Engineer: The target is RNA-free ribonuclease P from Hyperthermus butylicus: MAEARLQRLLRVYVLDTSALTDTRLRSLLGSGSLDEAVRRFAELIASVRIAYGVEVYMPPTVYEEARRFLLSNGVTVQSFEALAAWITIKPPTRHEIRIPASIVRDYVEEVRARLARGLRVAEEHVRRAFEAGGLYAAETASREARREKLGAIIRGLRERYREATRHGMLDSVEDLDAVLLALEVRGVLVSNDEGVRRFAEALGVISIDPPKFISVLQGLLRHSKTGGVAREEAHSTS

The starting antibody Fv is: VH: EVQLLESGGGLVQPGGSLRLSCAASGFTFSDYAMSWVRQAPGKGLEWVSAIKGSGGWKYYADSVKGRFTISRDNSKNTLYLQMNSLRAEDTAVYYCARHSEGVRDYYFDYWGQGTLVTVSS VL: NFMLTQPHSVSESPGKTVTISCTRSSGDIADNYVQWYQQRPGSSPTTVIYEDNQRPSGVPDRFSGSIDSSSNSASLTISGLKTEDEADYYCQSYDYSDLVVFGGGTKLTVL

Folding the sequences together gives this model.
């Protein structure tokens, strides 16, 4: 059991969109541009596939989302296709995947709680706007000052509402597909999205963030290039 | 009537482990989220961990993350807290608390009597 | 992260009114519900106020809760003080990262 699980940790990964759009990829791959980072990512994945049989998967829905994002942000079609050549694009078999009803029930309760939190945020900001309107009417404040105050209240509402309803939630079908595929192939999910990772963990799926993923792959290649000495030391210390 | 009964506390050395249990009765256990809340001697209340009704959704305070594991067995109506790598600052009475039903967040409507954990050399 | 700050102790005579404050250090007190718990010596906590100003069944109406957005604080008010009200009182709230926080507690003495 533990050996089979460790082997999966070393061999099978599923990427969500955040794994390809994480802003830290450029620095982690030593790149000056996103296009260069994508090419180096492709080389890294190719190298571990060749050296260790590491498999990297992506659902078609995530592939399309990532493709649109990367091409819109200066990645060439050639660089993206070089990356995609080393990734297995596979849809989750959604109609055959089973999720315990109790997990779904708890998710529904969480959604309801967050909607209620969002409503409370909205009601409080309406009250602030009403009170602010009364104050400015009494003080002869300029029209510009009134607009600036209203704008600040609206920005505060949007920020707090987003936090109340979306922070730590799985809220897109693309992200759901990544979780389902990871469950199906018994792979490690690679994501920096807290909601995606929380949902995966609830289903028993192991997840890591993209910096950790890059670090693991780079470590495998460094071990491969120096493996004779490190391998002998590991045997002698066992 | 709702009842929560903690057990499993005791004296343990730093670095040691303990498993707390909370036996629940008088309600449909699997319908309710549960929390552990602790209180160091002479100090205030500190939230430790929460778990939703399914047992799949778990939450931890930063002070215990990576060391403590919350779980539940709905067939036995029992909540658990596995505490590893214990430190002196984990010394406290540990309470089992039930979350209220519905969309209310972190309202603890029923509490157990607590079980004492002492971490001392 | 945020903190809830309460006075360490308060005291008042039987029949009088006391107010215990609970000030939130960051975020808006009004955005997340505040609960108040009573703890008598040697006993478990029990709820006296939930959702800012609601009383559980069996809690006397002399207990009330309120929110003051201008000071970013919640208050527990106990009128008609009785000697049985002598206890520690904790406020509690949360944030959207599912961090749950209790205030430091207030010891109420009824003299």
């Amino acid at each position: 059991m533990a050996e089979a699980r460790l082997q999966r940790l070393l061999r099978v990964y599923v990427l969500d969109t955040s794994a390809l759009t994480d802003t830290r990829l450029r620095s982690l791959l030593g790149s000056g541009s996103l296009d260069e980072a994508v090419r180096r990512f492709a080389e890294l994945i190719a190298s571990v596939r060749i050296a260790y049989g590491v498999e990297v998967y992506m659902p078609p829905t995530v592939y399309e989302e990532a493709r649109r994002f990367l091409l819109s942000n200066g990645v060439t079609v050639q660089s993206f296709e070089a990356l995609a050549a080393w990734i297995t694009i596979k849809p989750p078999t959604r109609h055959e995947i089973r999720i315990p009803a109790s997990i779904v029930r708890d998710y529904v309760e969480e959604v309801r709680a967050r909607l209620a939190r969002g409503l409370r945020v909205a009601e409080e900001h309406v009250r602030r706007a009403f009170e602010a309107g009364g104050l400015y009417a009494a003080e002869t404040a300029s029209r510009e000052a009134r607009r600036e105050k209203l704008g600040a209240i609206i920005r505060g509402l949007r920020e707090r509402y987003r936090e109340a309803t979306r922070h730590g939630m799985l809220d897109s079908v693309e992200d759901l597909d990544a979780v389902l595929l990871a469950l199906e192939v018994r792979g490690v999910l690679v994501s920096n999205d807290e909601g995606v990772r929380r949902f995966a963990e609830a289903l028993g799926v192991i997840s890591i963030d993209p910096p950790k993923f890059i670090s693991v792959l780079q470590g495998l290649l460094r071990h491969s290039k120096t493996g004779g000495v490190a391998r002998e030391e590991a045997h002698s210390t066992s | 009537e709702v009842q929560l009964l903690e057990s499993g506390g005791g004296l343990v050395q730093p670095g040691g482990s303990l498993r707390l249990s909370c036996a629940a009765s008088g309600f449909t256990f699997s319908d309710y989220a549960m929390s552990w809340v602790r209180q160091a001697p002479g100090k205030g209340l500190e939230w430790v961990s929460a778990i939703k009704g399914s047992g799949g959704w778990k939450y931890y305070a930063d002070s215990v993350k990576g060391r403590f594991t919350i779980s539940r067995d709905n067939s036995k109506n029992t909540l658990y807290l596995q505490m590893n790598s214990l430190r002196a600052e984990d010394t406290a009475v540990y309470y089992c608390a039930r979350h209220s039903e519905g969309v209310r967040d972190y309202y603890f409507d029923y509490w157990g009597q607590g079980t004492l954990v002492t971490v001392s050399s | 992260n945020f903190m809830l700050t309460q006075p360490h102790s308060v005291s008042e005579s039987p029949g009088k009114t006391v107010t215990i404050s609970c000030t939130r250090s960051s975020g808006d007190i009004a955005d997340n519900y505040v609960q108040w718990y009573q703890q008598r010596p040697g006993s478990s906590p029990t709820t006296v106020i939930y959702e800012d100003n609601q009383r559980p069944s069996g809690v006397p109406d002399r207990f009330s809760g309120s929110i003051d957005s201008s000071s970013n604080s919640a208050s527990l008010t106990i009128s008609g003080l009785k000697t049985e009200d002598e206890a520690d009182y904790y406020c509690q709230s949360y944030d959207y990262s599912d961090l749950v926080v209790f205030g430091g507690g207030t010891k109420l003495t009824v003299l």

How does it sit?

Analyst: It lies across a charged, mostly helical surface. Binder residues are marked HC (heavy chain) or LC (light chain), unmarked ones are the target's, and numbering is sequential along each chain. HC W57 rests against I103, D106, Y107, R198, F199 and A202, while HC S54 hydrogen-bonds to D106 and HC K52 pairs with E110. Aspartates on both chains meet target arginines. All structures and outcomes here are computed predictions, unconfirmed by experiment.

Engineer: The first round is HC S to L at position 54. The serine touches S102 and I103 besides bonding to D106. What happens?

Analyst: The design ranks worse. Leucine touches S102 and R105 and keeps the backbone bond to D106, but the side-chain bond is lost. This polar spot probably prefers a side chain that can hydrogen-bond.

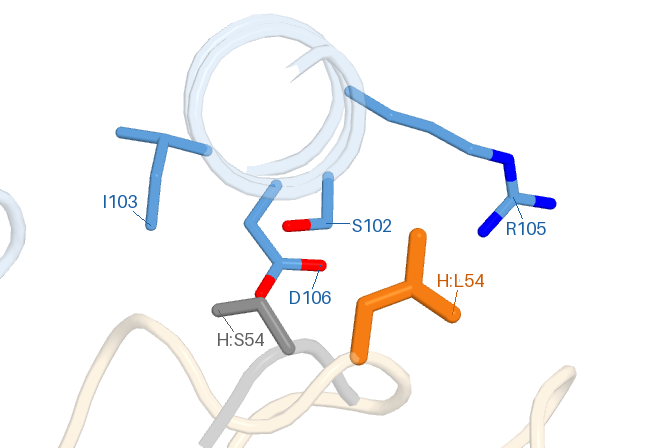
HC S to L at position 54, with the old side chain gray, the new one orange, and target S102, I103, R105 and D106 blue. These views use one predicted model apiece and draw its polar contacts as dashes; the text follows the consensus of the predictions, so the two can differ.

Engineer: What about HC W to Y at position 57, in the patch around F199, with HC V to Y at position 103, which touches R112, A113 and A116?

Analyst: Predicted affinity increases slightly, making this the baseline, the design later mutations build on. HC Y57 keeps D106, R198, F199 and A202, HC Y103 keeps only R112, and HC Y59 gains a hydrogen bond to E110. A smaller ring may suit position 57, but neither mutation is isolated.

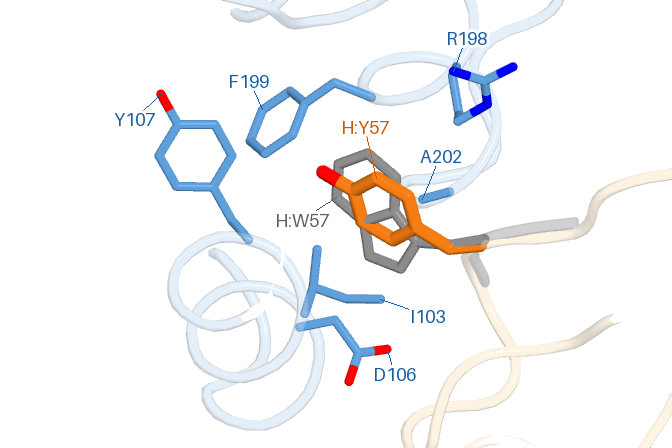
HC W to Y at position 57, near target D106, R198, F199 and A202.

Engineer: Next come HC Y to K at position 57, HC D to L at position 105 and LC A to Q at position 30. The tyrosine covers that patch, the aspartate pairs with R117, and the alanine meets R120 and E124.

Analyst: It ranks far worse. No reliable pose emerges, so new contacts cannot be read. Removing both an aromatic anchor and a salt bridge is a plausible cause, though the blame cannot be divided.

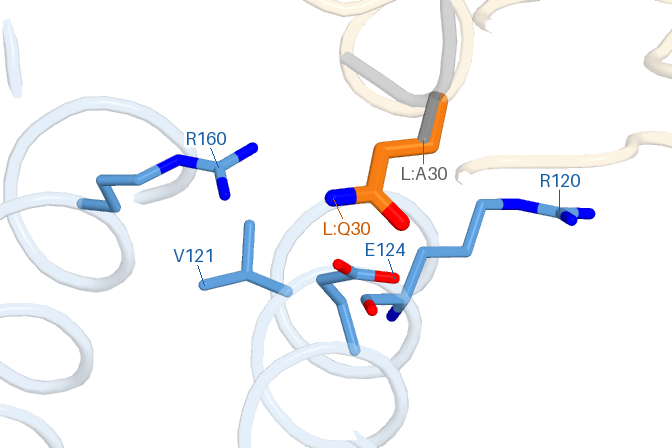
LC A to Q at position 30, with the old binder overlaid on the new pose, near target R120 and E124.

Engineer: And HC D to Y at position 31 with LC D to W at position 31? These aspartates pair with R105 and R160, respectively.

Analyst: The ranking hardly moves. HC Y31 grazes R105 and E109, and LC W31 lies against R160. New hydrogen bonds from HC to S102, R105 and D106 may offset the lost salt bridges.

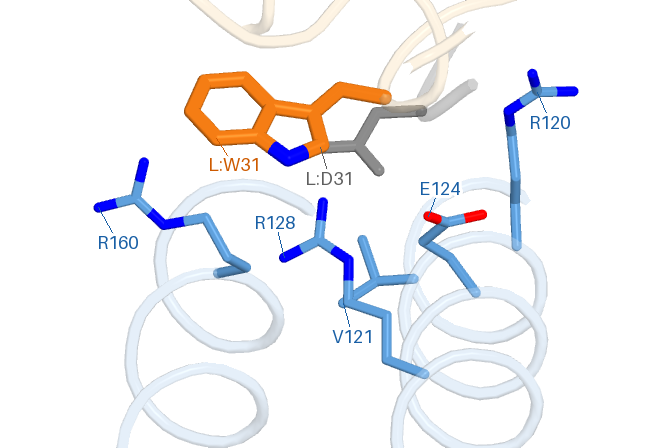
LC D to W at position 31, near target R120, V121 and R160.

Engineer: Now take HC A to S at position 33, G to S at position 53 and Y to V at position 103. The alanine has no steady contact, the glycine brushes D106, and the tyrosine touches R112.

Analyst: The modelled interaction gets slightly stronger, and all three enter the baseline. HC S33 brushes E109, HC S53 hydrogen-bonds to R105 and E109, and HC V103 regains A113 and A116. Either the polar bonds or valine's fit against the helix could be responsible.

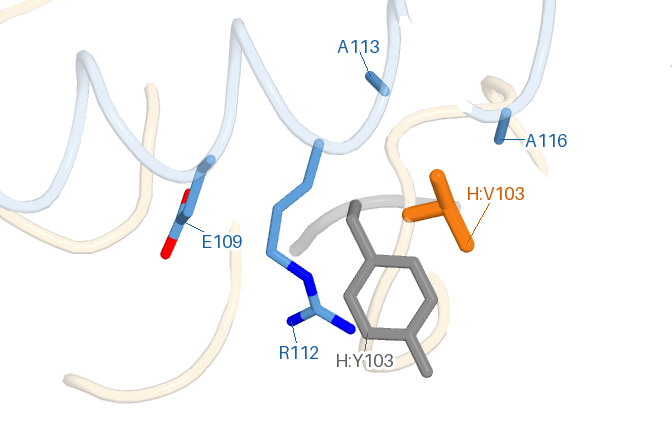
HC Y to V at position 103, near target R112, A113 and A116.

Engineer: LC D28 now pairs with R128 and R160. What does D to Y at position 28 do?

Analyst: Predicted affinity stays about level, so the aspartate remains. Tyrosine leans on R160, and added contacts elsewhere on LC perhaps make up for the missing charge.

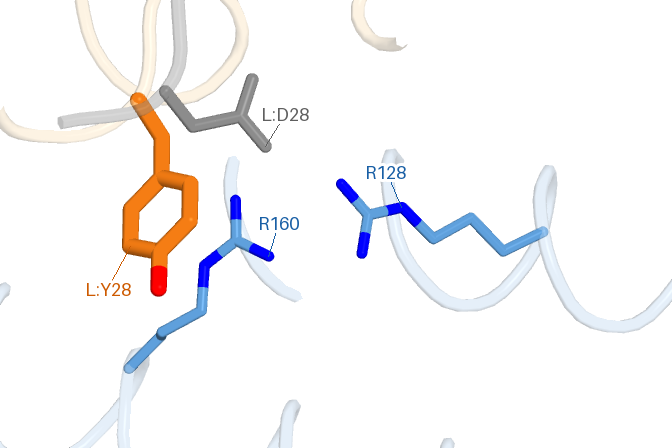
LC D to Y at position 28, beside target R128 and R160.

Engineer: How about HC S to G at position 53 and Y to F at position 57? The serine bonds to R105 and E109, and the tyrosine covers its patch, including Y107.

Analyst: This ranks slightly better and becomes the baseline. HC F57 trades Y107 for I103, while HC G53 only skims D106. Several hydrogen bonds disappear, so a better nonpolar fit may be the reason, although the two effects are not separated.

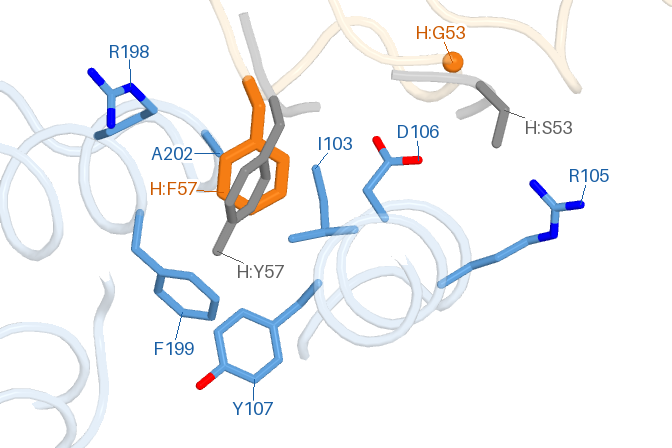
HC Y to F at position 57 and S to G at position 53, near target I103, R105, D106 and F199.

Engineer: Then come HC S to A at position 33, F to Y at position 57 and V to I at position 103. The serine has no stable partner, the phenylalanine reaches I103, and the valine touches A113.

Analyst: That design is predicted to bind worse. HC Y57 swaps I103 for Y107, HC I103 meets R112 and A116 instead of A113, and HC A33 makes no lasting contact. This fits a preference for phenylalanine, but the bulkier isoleucine could also matter.

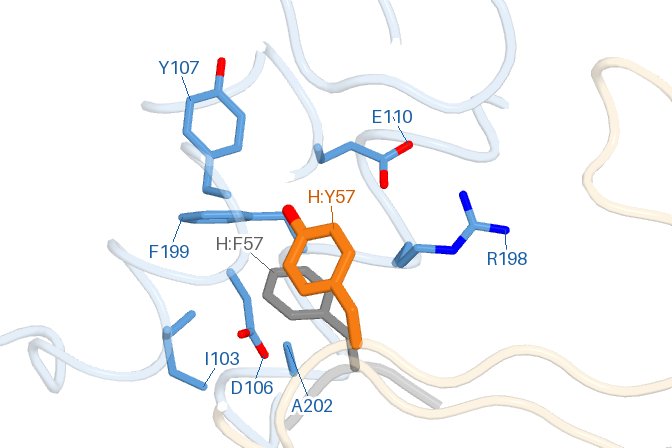
HC F to Y at position 57, near target I103, Y107 and F199.

Engineer: What of LC V to W at position 100, where valine has no steady target contact?

Analyst: It ranks about the same and is not kept. Tryptophan also stays off the target. HC Y106 gains contacts with A113 and R117 while LC loses some around R160, E163 and H167, possibly an even trade.

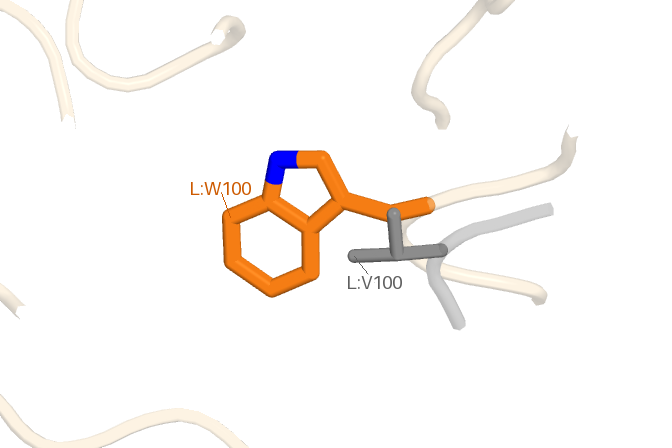
LC V to W at position 100, with no target residue close enough to draw.

Engineer: Consider HC S to D at position 30, HC S to A at position 33 and LC G to K at position 27. None of the old residues consistently touches the target.

Analyst: Predicted affinity is essentially unchanged, and the baseline stands. LC K27 forms a salt bridge with E163, and HC D30 grazes R105. LC S97 loses its hydrogen bond to H167, which may cancel any gain.

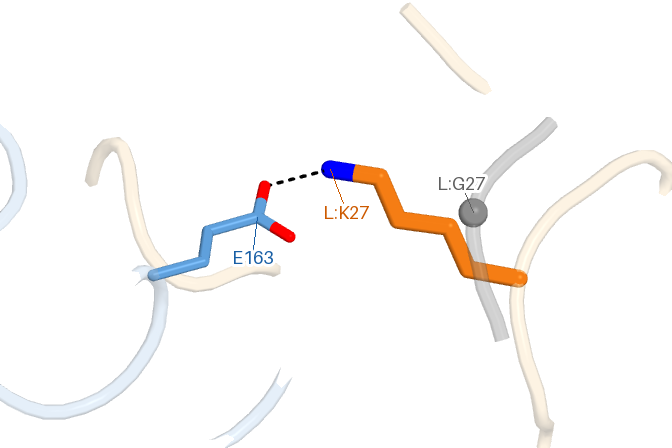
LC G to K at position 27, beside target E163.

Engineer: Suppose the same mutations at HC 33 and LC 27 come with HC S to P at position 100, another residue without a steady contact?

Analyst: Again the ranking is level, and nothing carries forward. Neither HC residue engages the target. LC K27 pairs with E163 but also approaches R160, so repulsion may offset attraction.

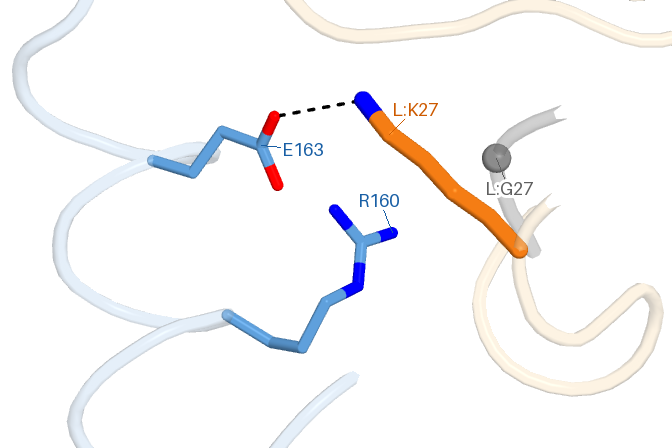
LC G to K at position 27, near target R160 and E163.

Engineer: Next are LC D to Q at position 28 and Y to T at position 96. The aspartate pairs with R128 and R160, and the tyrosine rests on E163 and A164.

Analyst: The modelled interaction is about as strong, leaving the baseline in place. LC Q28 touches R160 without the salt bridges, and LC T96 meets E163 and H167. Both positions seem tolerant.

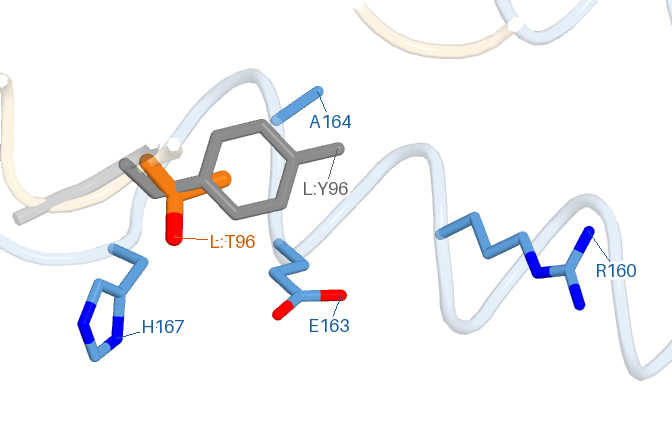
LC Y to T at position 96, near target E163, A164 and H167.

Engineer: What happens with LC G to K at position 27 plus V to W at position 100? Neither old residue has a regular target partner.

Analyst: The pair is predicted to bind slightly better, and both join the baseline. LC K27 only brushes E163, and LC W100 stays clear, while LC D28 settles against R128 and LC A30 against E124. Other contacts are lost, and the pattern does not clearly explain the gain.

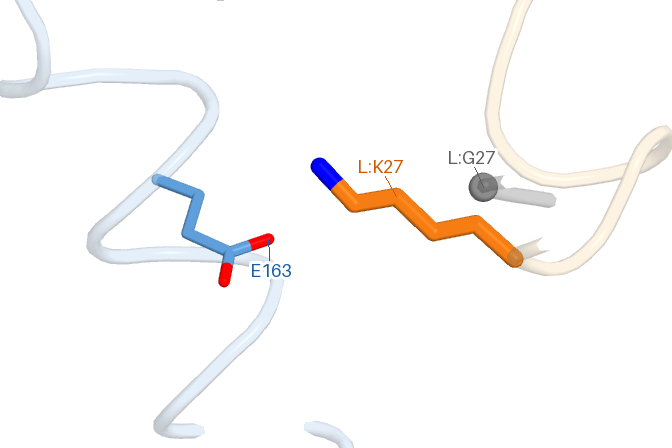
LC G to K at position 27, shown with target E163.

Engineer: And HC S to Y at position 54 with LC Y to G at position 33? The serine touches S102 and bonds to D106, and the tyrosine lies against R120.

Analyst: There is little difference in rank, so neither stays. HC Y54 keeps the backbone bond to D106 and adds a hydrogen bond to R105, while LC G33 scarcely reaches R120. Unlike leucine, tyrosine offers a replacement polar bond, which may explain the tolerance.

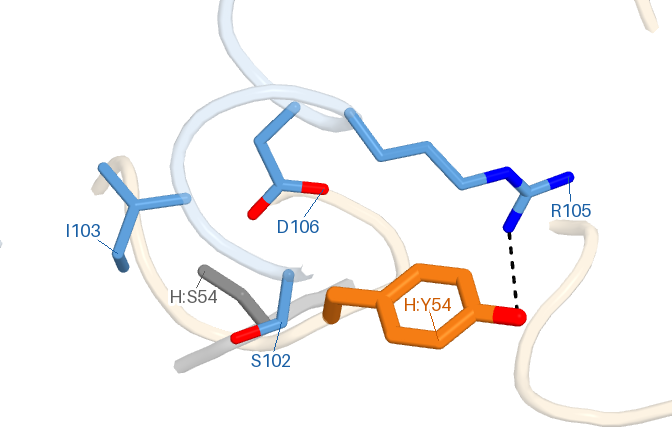
HC S to Y at position 54, near target S102, R105 and D106.

Engineer: How do HC S to A at position 33, HC H to D at position 99 and LC W to V at position 100 fare? None starts with a steady target contact.

Analyst: Predicted affinity decreases. The replacements make none either, but HC K52 loses its packing against E110, and HC V103 leaves R112 and A116. The new charge might shift the third HC loop, though no mutation can be singled out.

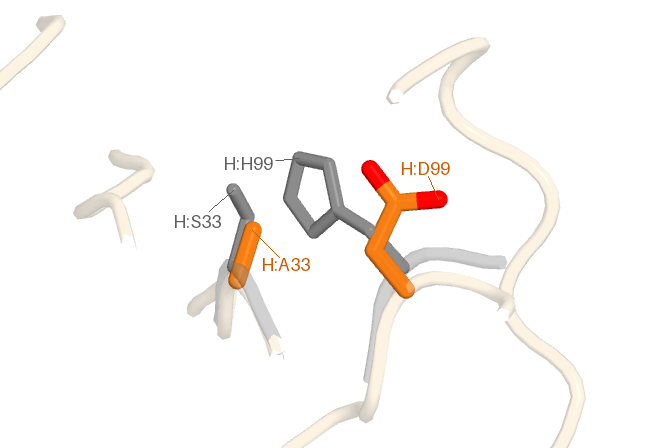
HC S to A at position 33 and H to D at position 99, with no target residue close enough to draw.

Engineer: What about LC Y to D at position 33, where the ring lies against R120?

Analyst: It ranks much the same and is not retained. Aspartate forms a salt bridge with R120, apparently a fair exchange for the ring's packing.

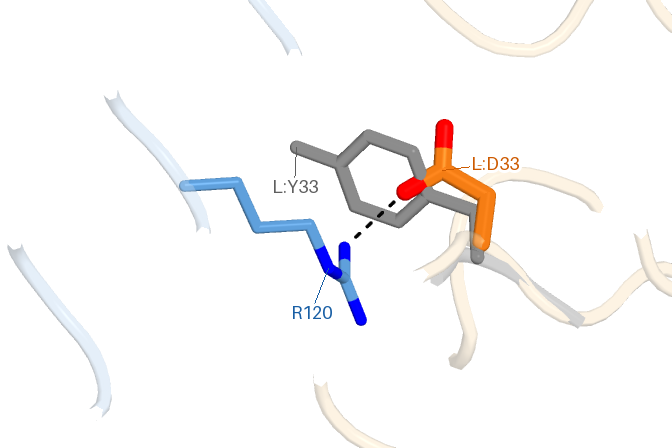
LC Y to D at position 33, beside target R120.

Engineer: Which design is best overall?

Analyst: It is this one: VH: EVQLLESGGGLVQPGGSLRLSCAASGFTFSDYSMSWVRQAPGKGLEWVSAIKGSGGFKYYADSVKGRFTISRDNSKNTLYLQMNSLRAEDTAVYYCARHSEGVRDYYFDYWGQGTLVTVSS VL: NFMLTQPHSVSESPGKTVTISCTRSSKDIADNYVQWYQQRPGSSPTTVIYEDNQRPSGVPDRFSGSIDSSSNSASLTISGLKTEDEADYYCQSYDYSDLWVFGGGTKLTVL

It differs from the start by HC A to S at position 33, HC W to F at position 57, LC G to K at position 27 and LC V to W at position 100. Although each step is slight, it ranks far better than the start, and its interface is confidently predicted.

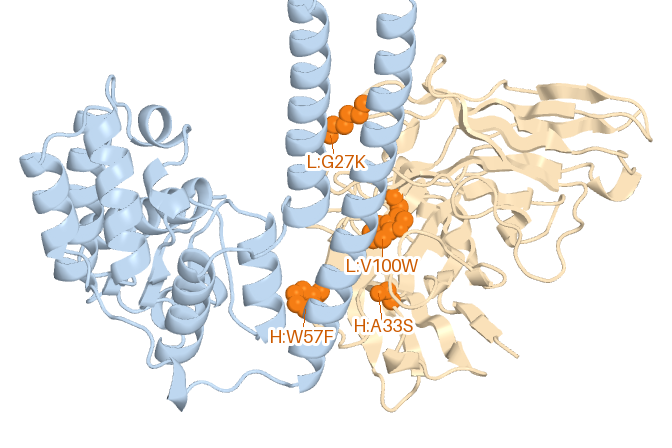
The whole final complex, with the target pale blue, the binder pale orange, and side chains that differ from the start as orange spheres.

Engineer: So what does this target want from a binder?

Analyst: The predictions favor an aromatic ring at HC 57, with phenylalanine in the best designs, against I103, D106, R198, F199 and A202. They also favor a hydrogen-bonding side chain at HC 54 and, more tentatively, compact valine at HC 103 against R112, A113 and A116.

Complementary charges surround these contacts: HC K52 meets E110, HC D31 meets R105, HC D105 meets R117, and LC aspartates meet R120 and R128. Yet LC 28, 31, 33 and 96 tolerate quite different side chains, and an added salt bridge does not necessarily improve the ranking. LC K27 and LC W100 are modestly favored together, despite little direct contact.

The predictions argue against nonpolar leucine at HC 54. On the weaker evidence of combined mutations, they also discourage lysine at HC 57, leucine at HC 105, glutamine at LC 30 and aspartate at HC 99.